Student: The target is the Microcin J25-processing protein McjB C-terminal domain-containing protein from Streptomycetaceae.

Target sequence: MTIERHAAEAATRFRRALETSSEETRLIGLREFPHGACLDASLLLAEYLEDCGLGTWECVAGERPFRPALPQSHAWLEQDGLILDITADQFDDAPRQAVWVTRDPSWHQQFGDPEPRARLWRPQDEELLDAYDELRAIADGR

Starting binder: MSDRAREARFLIARLFSSGPDEEREREVLEALREDPEIAEGFFDFIDGELGFLFGPEEAEKYKAAVRELLRR

The two are predicted to dock like this:
């Protein structure tokens, strides 16, 4: 099995966990998942993928022009040219795939041109750590 | 973190990290107009988190954009 298949399967479990988690978990900015949840969901998913033995996934964030005064930001995961995005289906111009695995960067490049594109590992805070514990349990079927 | 700080973080995500939605934008702006503590937290969060992600110049652009929208 390829890393793509294993990552897609793990991300599917984790996205289901995000969709079915308790209201308390959702108070940290996941309340309207997938809307507005791209950074927190990506950071949490990266932790889950590493715990599943699927390597290190870099969280990538960027912005694109949306209106003259209001940019639109987005975040997703990358590993060795592979893109994994579990929140792009909130956008009208993206595929309607809950879990999007691709090596074609064309849509995501909109968020890195002309604006800065950050690559980051977010420091853990207590609320994200608590949310992760619940989400992992759900994703693992516990 | 206080309930008001959580609400400020949620409003930032809704305004800047969501697909296009005029109703969501209006709801965020109404919340900021109605609660000065949430508004203070919102602008502080832009400096802290968006300033970290994209740098202080971008954080200022985000704040200026929100201030302009609040005037309308």
């Amino acid at each position: 099995m390829t890393i793509e298949r294993h990552a897609a399967e793990a991300a599917t479990r984790f996205r289901r966990a995000l969709e079915t988690s308790s209201e308390e978990t959702r108070l940290i900015g996941l309340r309207e998942f997938p809307h507005g949840a791209c950074l927190d969901a990506s950071l949490l998913l990266a932790e889950y993928l590493e715990d599943c033995g699927l390597g290190t996934w870099e969280c990538v964030a960027g912005e694109r022009p949306f209106r003259p005064a209001l940019p639109q930001s987005h975040a997703w995961l990358e590993q060795d040219g592979l893109i994994l995005d579990i929140t792009a289906d909130q956008f009208d111009d993206a595929p309607r795939q809950a879990v999007w695995v691709t090596r074609d960067p064309s849509w995501h490049q909109q968020f890195g041109d002309p604006e800065p594109r950050a690559r980051l590992w977010r420091p853990q805070d207590e609320e994200l750590l608590d949310a992760y514990d619940e989400l992992r349990a759900i994703a693992d079927g516990r | 973190m206080s309930d008001r700080a959580r609400e400020a973080r949620f409003l930032i995500a809704r305004l800047f990290s969501s697909g296009p939605d005029e109703e969501r934008e209006r709801e965020v702006l109404e919340a900021l107009r109605e609660d000065p503590e949430i508004a203070e937290g919102f602008f502080d969060f832009i400096d802290g988190e968006l300033g970290f992600l994209f740098g202080p110049e971008e954080a200022e652009k985000y704040k200026a954009a929100v201030r302009e929208l609040l005037r309308r």

All structures and effects on binding here are computed, not measured, and rest on a prediction model's assessment of the interface.

What does E58S do as a first step?

Tutor: Binder Glu58, in helix 4, lies against target Glu63, putting like charges close together. The predicted effect is positive, and this design becomes the reference for the next step. Ser58 hydrogen-bonds to Glu63, and binder Lys61 gains a salt bridge to it. Replacing repulsion with attraction probably explains the gain.

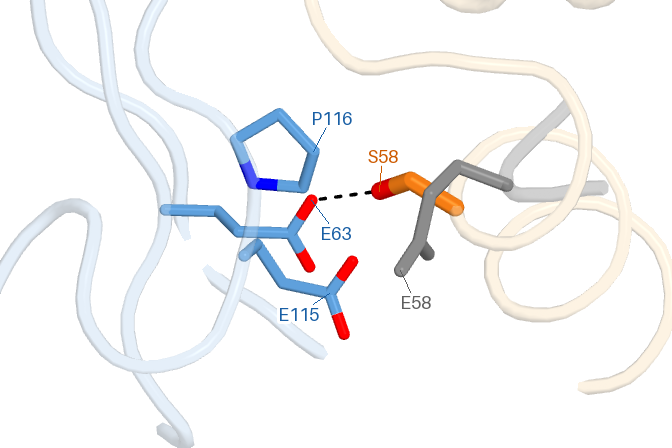
E58S beside target Glu63, Glu115 and Pro116, with the old side chain gray, the new one orange and target residues blue. Each close-up shows one of several predicted models, with close polar atoms joined by dashes; a bond that most other predictions lack is treated as absent in the text.

Student: What about Y62H, in the same helix?

Tutor: Binder Tyr62 rests against target Glu63 and Pro71. Predicted binding is about the same, so the reference stands. His62 keeps only the Pro71 contact, while binder Phe10 picks up target Ile28. Tyrosine's packing against Glu63 seems dispensable.

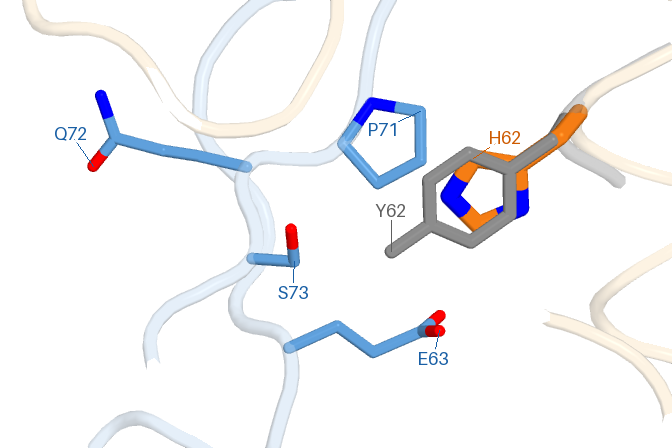
Y62H with target Glu63, Pro71, Gln72 and Ser73.

Student: How does A13L+Y62R fare?

Tutor: Binder Ala13, in helix 1, touches target Gly36, and Tyr62 still meets target Glu63 and Pro71. The pair is predicted to strengthen binding, and both mutations are kept. Leu13 stays on Gly36, while Arg62 keeps Pro71 and takes over the salt bridge to Glu63 from binder Lys61. Binder Phe54 also gains contact with target Glu63 and Pro114. Charge pairing and fuller packing may both help, but neither mutation can be credited alone.

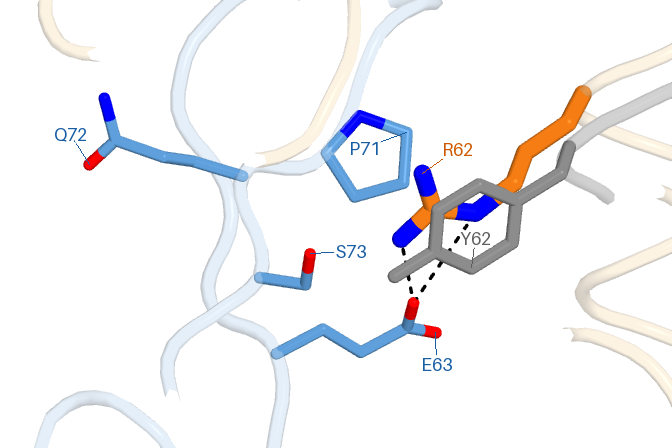
Y62R with target Glu63, Pro71, Gln72 and Ser73.

Student: What happens with R9Y?

Tutor: In the reference, binder Arg9 in helix 1 forms a salt bridge with target Asp40. The predicted effect is negative, so arginine stays. Tyr9 settles against target Ile28, and the binder's loop residues Ser17 and Ser18 lose hydrogen bonds to target Gly36 and Ser73. The new packing apparently cannot repay those polar losses.

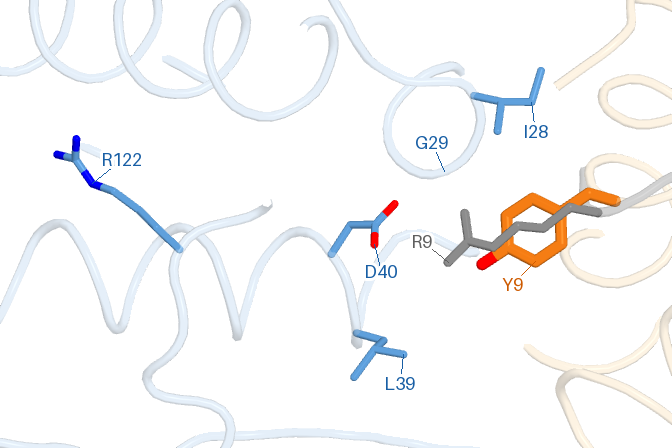
R9Y among target Ile28, Gly29, Leu39, Asp40 and Arg122.

Student: And G19S, in that loop?

Tutor: The backbone of binder Gly19 hydrogen-bonds to target Gln90. Serine is predicted to weaken binding and is dropped. It bonds to target Gln72 instead, and the same hydrogen bonds from binder Ser17 and Ser18 disappear. The new partner may draw the loop out of position.

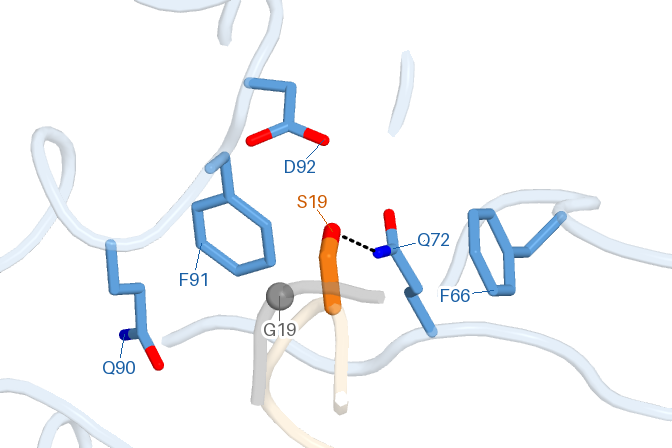
G19S near target Phe66, Gln72, Gln90 and Phe91.

Student: What does S58E do now that the binder carries Arg62?

Tutor: Binder Ser58 hydrogen-bonds to target Glu63. Restoring glutamate has a strongly negative predicted effect, so the reference keeps serine. Like charges are neighbors again, and binder Phe16, Ser17 and Phe54 each lose an interaction with target Ser73. The repulsion seems to unsettle the wider interface even with arginine nearby.

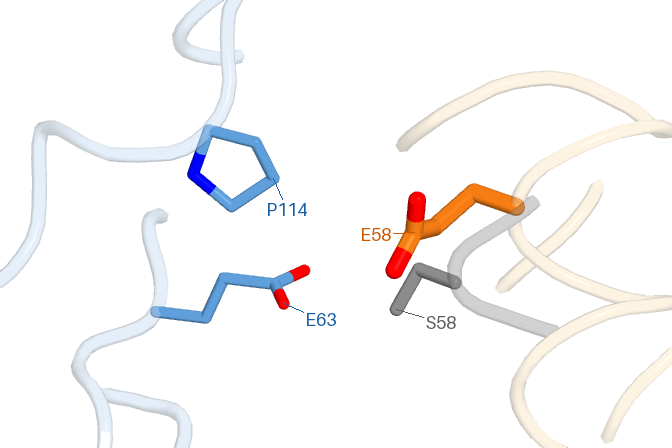
S58E beside target Glu63 and Pro114.

Student: How about F16W?

Tutor: Binder Phe16, at the end of helix 1, leans on target Leu70 while its backbone hydrogen-bonds to target Ser73. The mutation is predicted to weaken binding greatly and is not kept. Trp16 retains the bond between backbones but loses the other contacts, and the adjoining binder loop loses hydrogen bonds to target Gly36 and Ser73. The larger ring probably fits poorly here.

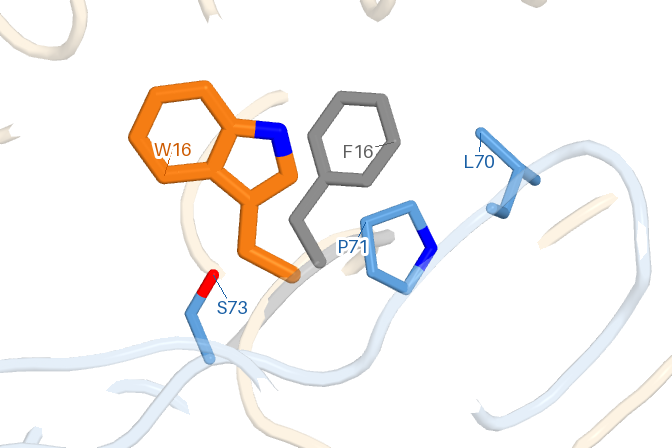
F16W with target Leu70, Pro71 and Ser73.

Student: What comes of F10R+F54I?

Tutor: Binder Phe10, in helix 1, lies against target Ile28, Arg31 and Glu32. Binder Phe54, in helix 3, covers target Ala61, Gly62, Glu63, Ser73 and Pro114. The predicted effect is strongly negative, and both phenylalanines stay. The model cannot place this binder reliably, so there are no new contacts to trust. Losing aromatic packing at separate patches is a plausible cause, though either mutation might be mainly responsible.

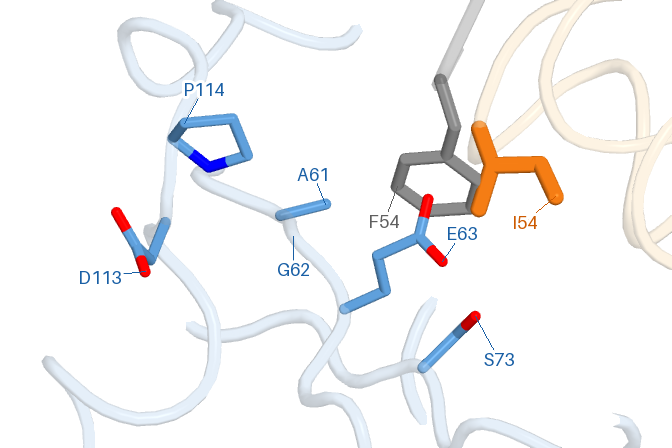
F54I with target Ala61, Gly62, Glu63, Ser73 and Pro114.

Student: What is the prediction for S18R?

Tutor: Binder Ser18 hydrogen-bonds to the backbone of target Gly36, and its own backbone bonds to target Gln72. Arginine is predicted to weaken binding and is set aside. It reaches target Gln90 and Phe91 and forms a salt bridge with target Asp92. However, binder Ser17 and Gly19 lose their backbone bonds to Gly36 and Gln90, which suggests that the loop's close fit matters more than a longer reach.

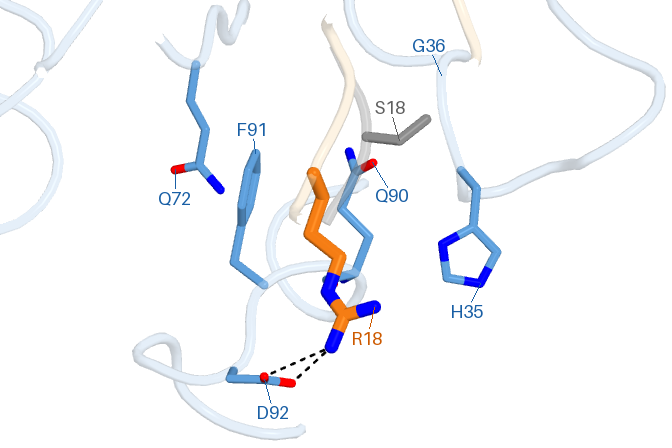
S18R among target Gly36, Gln72, Gln90, Phe91 and Asp92.

Student: And L13F?

Tutor: Binder Leu13 sits against target Gly36. The predicted effect is neutral, so leucine remains. Phe13 touches target Leu39 as well as Gly36, and binder Arg24 gains a hydrogen bond to target His35. There appears to be room for a ring, but the added contacts bring no clear benefit.

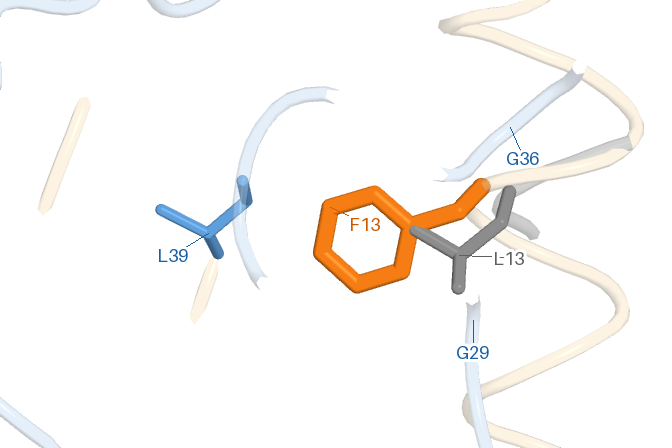
L13F near target Gly29, Gly36 and Leu39.

Student: What does R24L do in helix 2?

Tutor: Binder Arg24 rests on target His35. Here the predicted effect is negative, and the reference is unchanged. Leu24 finds no lasting partner on the target. Although binder Arg14 now meets His35, the loop loses hydrogen bonds to target Gly36 and Ser73. Arg24 may help keep that loop seated.

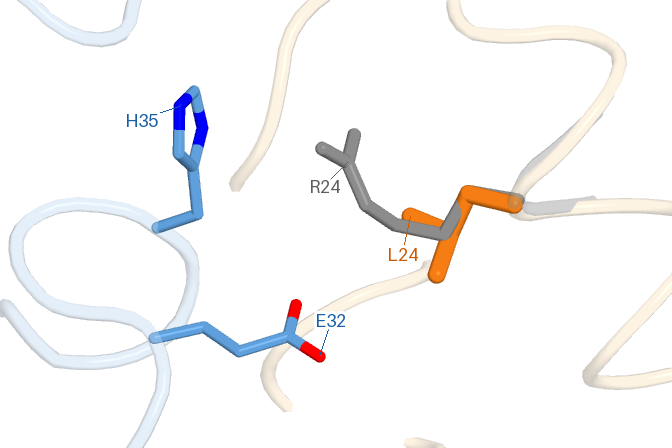
R24L with target Glu32 and His35.

Student: How does S18D turn out?

Tutor: Binder Ser18 again starts with its hydrogen bonds to target Gly36 and Gln72. Aspartate is predicted to weaken binding, so serine stays. Asp18 still bonds to Gly36 and touches target His35, but the Gln72 bond goes, as do the backbone bonds from binder Ser17 and Gly19. Since arginine costs those same backbone bonds, the position seems to suit a small, neutral side chain.

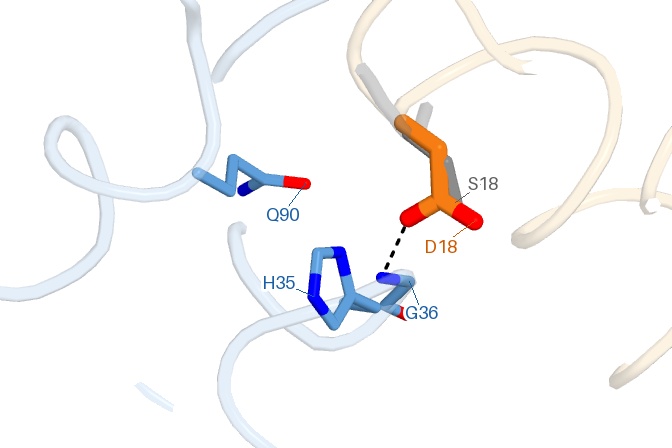
S18D beside target His35, Gly36 and Gln90.

Student: What about I12M?

Tutor: Binder Ile12, in helix 1, makes no consistent contact with the target. The predicted effect is positive, and Met12 joins the reference. Methionine has no regular target partner either. Elsewhere, binder Arg14 gains packing against target Glu32, and binder Phe10 leaves target Ile28. These contacts do not explain the gain, though a small adjustment of the helix is possible.

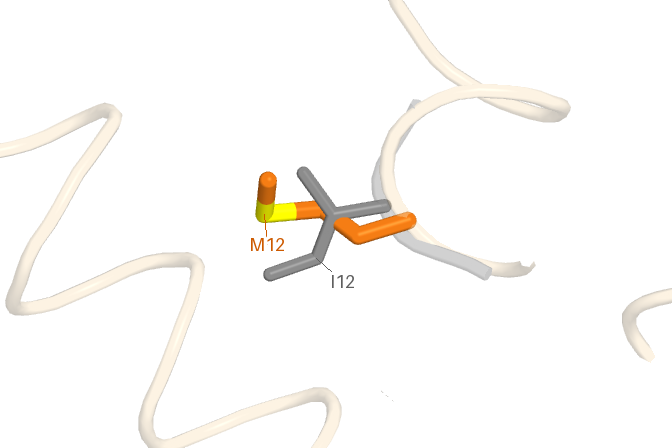
I12M, with no target residue near enough to be drawn.

Student: What happens with F54L?

Tutor: Binder Phe54 spans target Ala61, Gly62, Glu63, Ser73 and Pro114. Predicted binding hardly changes, and phenylalanine is retained. Leu54 gives up Ala61 and Ser73 but holds the rest, so an aromatic ring seems unnecessary here. That does not settle the earlier F10R+F54I result, because isoleucine branches differently from leucine.

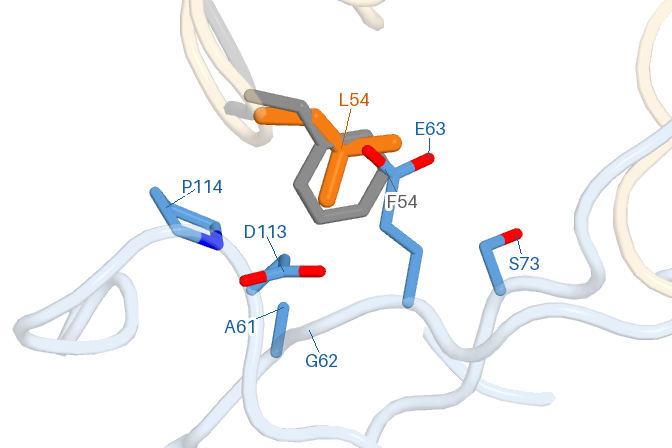
F54L with target Ala61, Gly62, Glu63, Ser73 and Pro114.

Student: And R9Q+F16Y?

Tutor: Binder Arg9 pairs with target Asp40 and hydrogen-bonds to the backbone of target Ile28. In this reference, binder Phe16 holds target Ser73 through backbone hydrogen bonds. Together the mutations are predicted to weaken binding sharply, and neither is kept. Gln9 has no stable target contact, while Tyr16 touches target Leu70 and keeps only the backbone pairing with Ser73. Binder Glu7 and Phe10 lose target Arg31, and binder Leu13 loses target Gly36. Helix 1 appears to loosen, but this step cannot separate the mutations' roles.

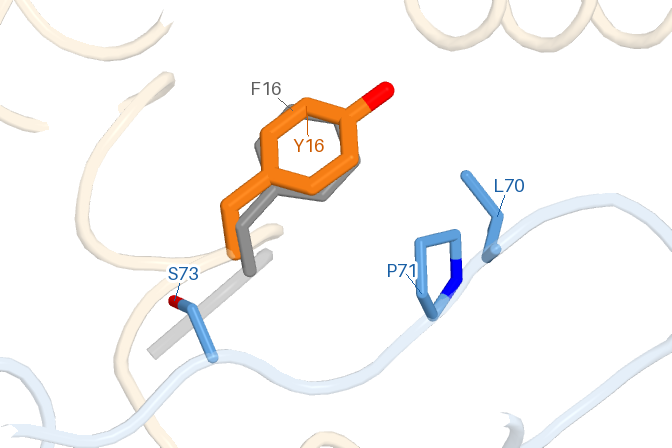
F16Y with target Leu70, Pro71 and Ser73.

Student: What does G19P do?

Tutor: Binder Gly19 offers just its backbone hydrogen bond to target Gln90. Proline is predicted to strengthen binding and enters the reference. It cannot donate that bond, but its ring nestles against target His35, Gln90 and Phe91. Added packing and a stiffer loop are likely reasons, and serine at this position would supply much less of either.

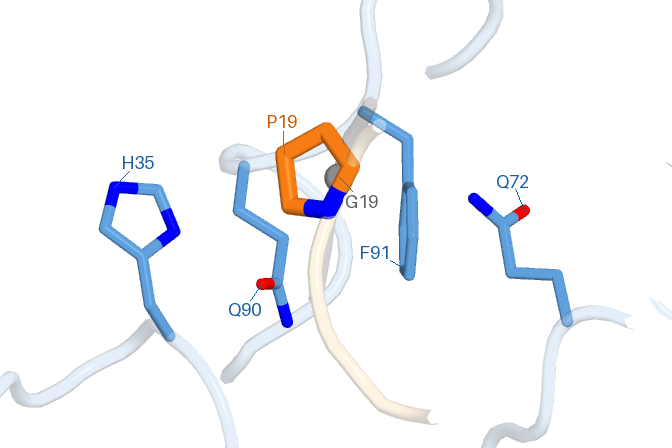
G19P among target His35, Gln72, Gln90 and Phe91.

Student: How about S2T?

Tutor: Binder Ser2 lies in the loop before helix 1, with no persistent target contact. The predicted effect is neutral, leaving the reference as it is. Thr2 also stays free of the target, so this conservative swap probably has little to influence.

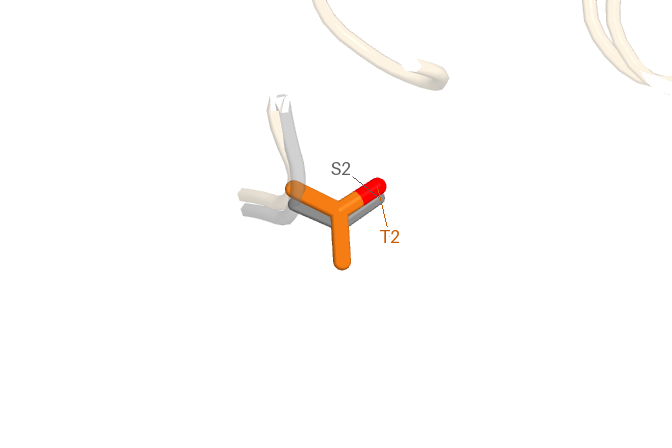
S2T, with no target residue close enough to show.

Student: And M1Y?

Tutor: Binder Met1 only grazes target Asp125 and Glu127. The predicted effect is negative, so methionine stays. Tyr1 lies against Glu127 and bonds to it through its backbone, while binder Ser18 loses its backbone bond to target Gln72. That loss may outweigh the gain, though the contacts do not show how the terminus affects that loop.

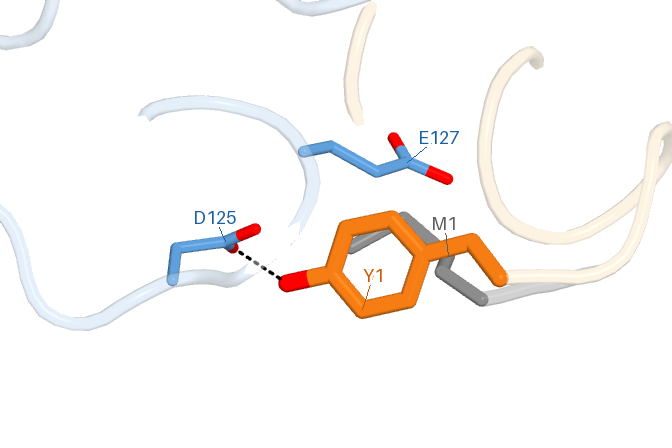
M1Y beside target Asp125 and Glu127.

Student: Which design comes out best overall?

Tutor: The one carrying I12M+A13L+G19P+E58S+Y62R. It is predicted to bind far better than the starting binder, and its interface is modelled with confidence.

Final binder: MSDRAREARFLMLRLFSSPPDEEREREVLEALREDPEIAEGFFDFIDGELGFLFGPESAEKRKAAVRELLRR

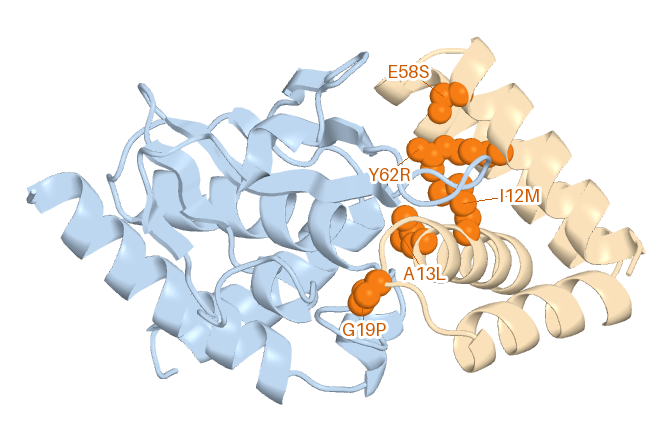
The whole final complex, with the target pale blue, the binder pale orange and side chains that differ from the start as orange spheres.

Student: So what does this target want from a binder?

Tutor: Around target Glu63, the predictions favor a small hydrogen-bonding residue at binder position 58 and disfavor glutamate there. Arg62 supplies a complementary charge, although its benefit is seen only together with Leu13.

They also favor a closely seated stretch from binder positions 16 to 19: Phe16 on target Leu70 and Ser73, the small Ser17 and Ser18 bonded to target Gly36, and Pro19 against target His35, Gln90 and Phe91. Lost hydrogen bonds in this stretch recur in designs predicted to bind more weakly. Tryptophan at 16, arginine or aspartate at 18, and serine at 19 are all disfavored.

Elsewhere, the favored binder keeps Arg9 paired with target Asp40, Phe10 against target Arg31 and Glu32, and Arg24 on target His35. Binder positions 13 and 54 take hydrophobic side chains, with leucine and phenylalanine about equal. The predictions argue against trading those arginines for hydrophobic bulk, or adding contacts at the expense of the loop's fit.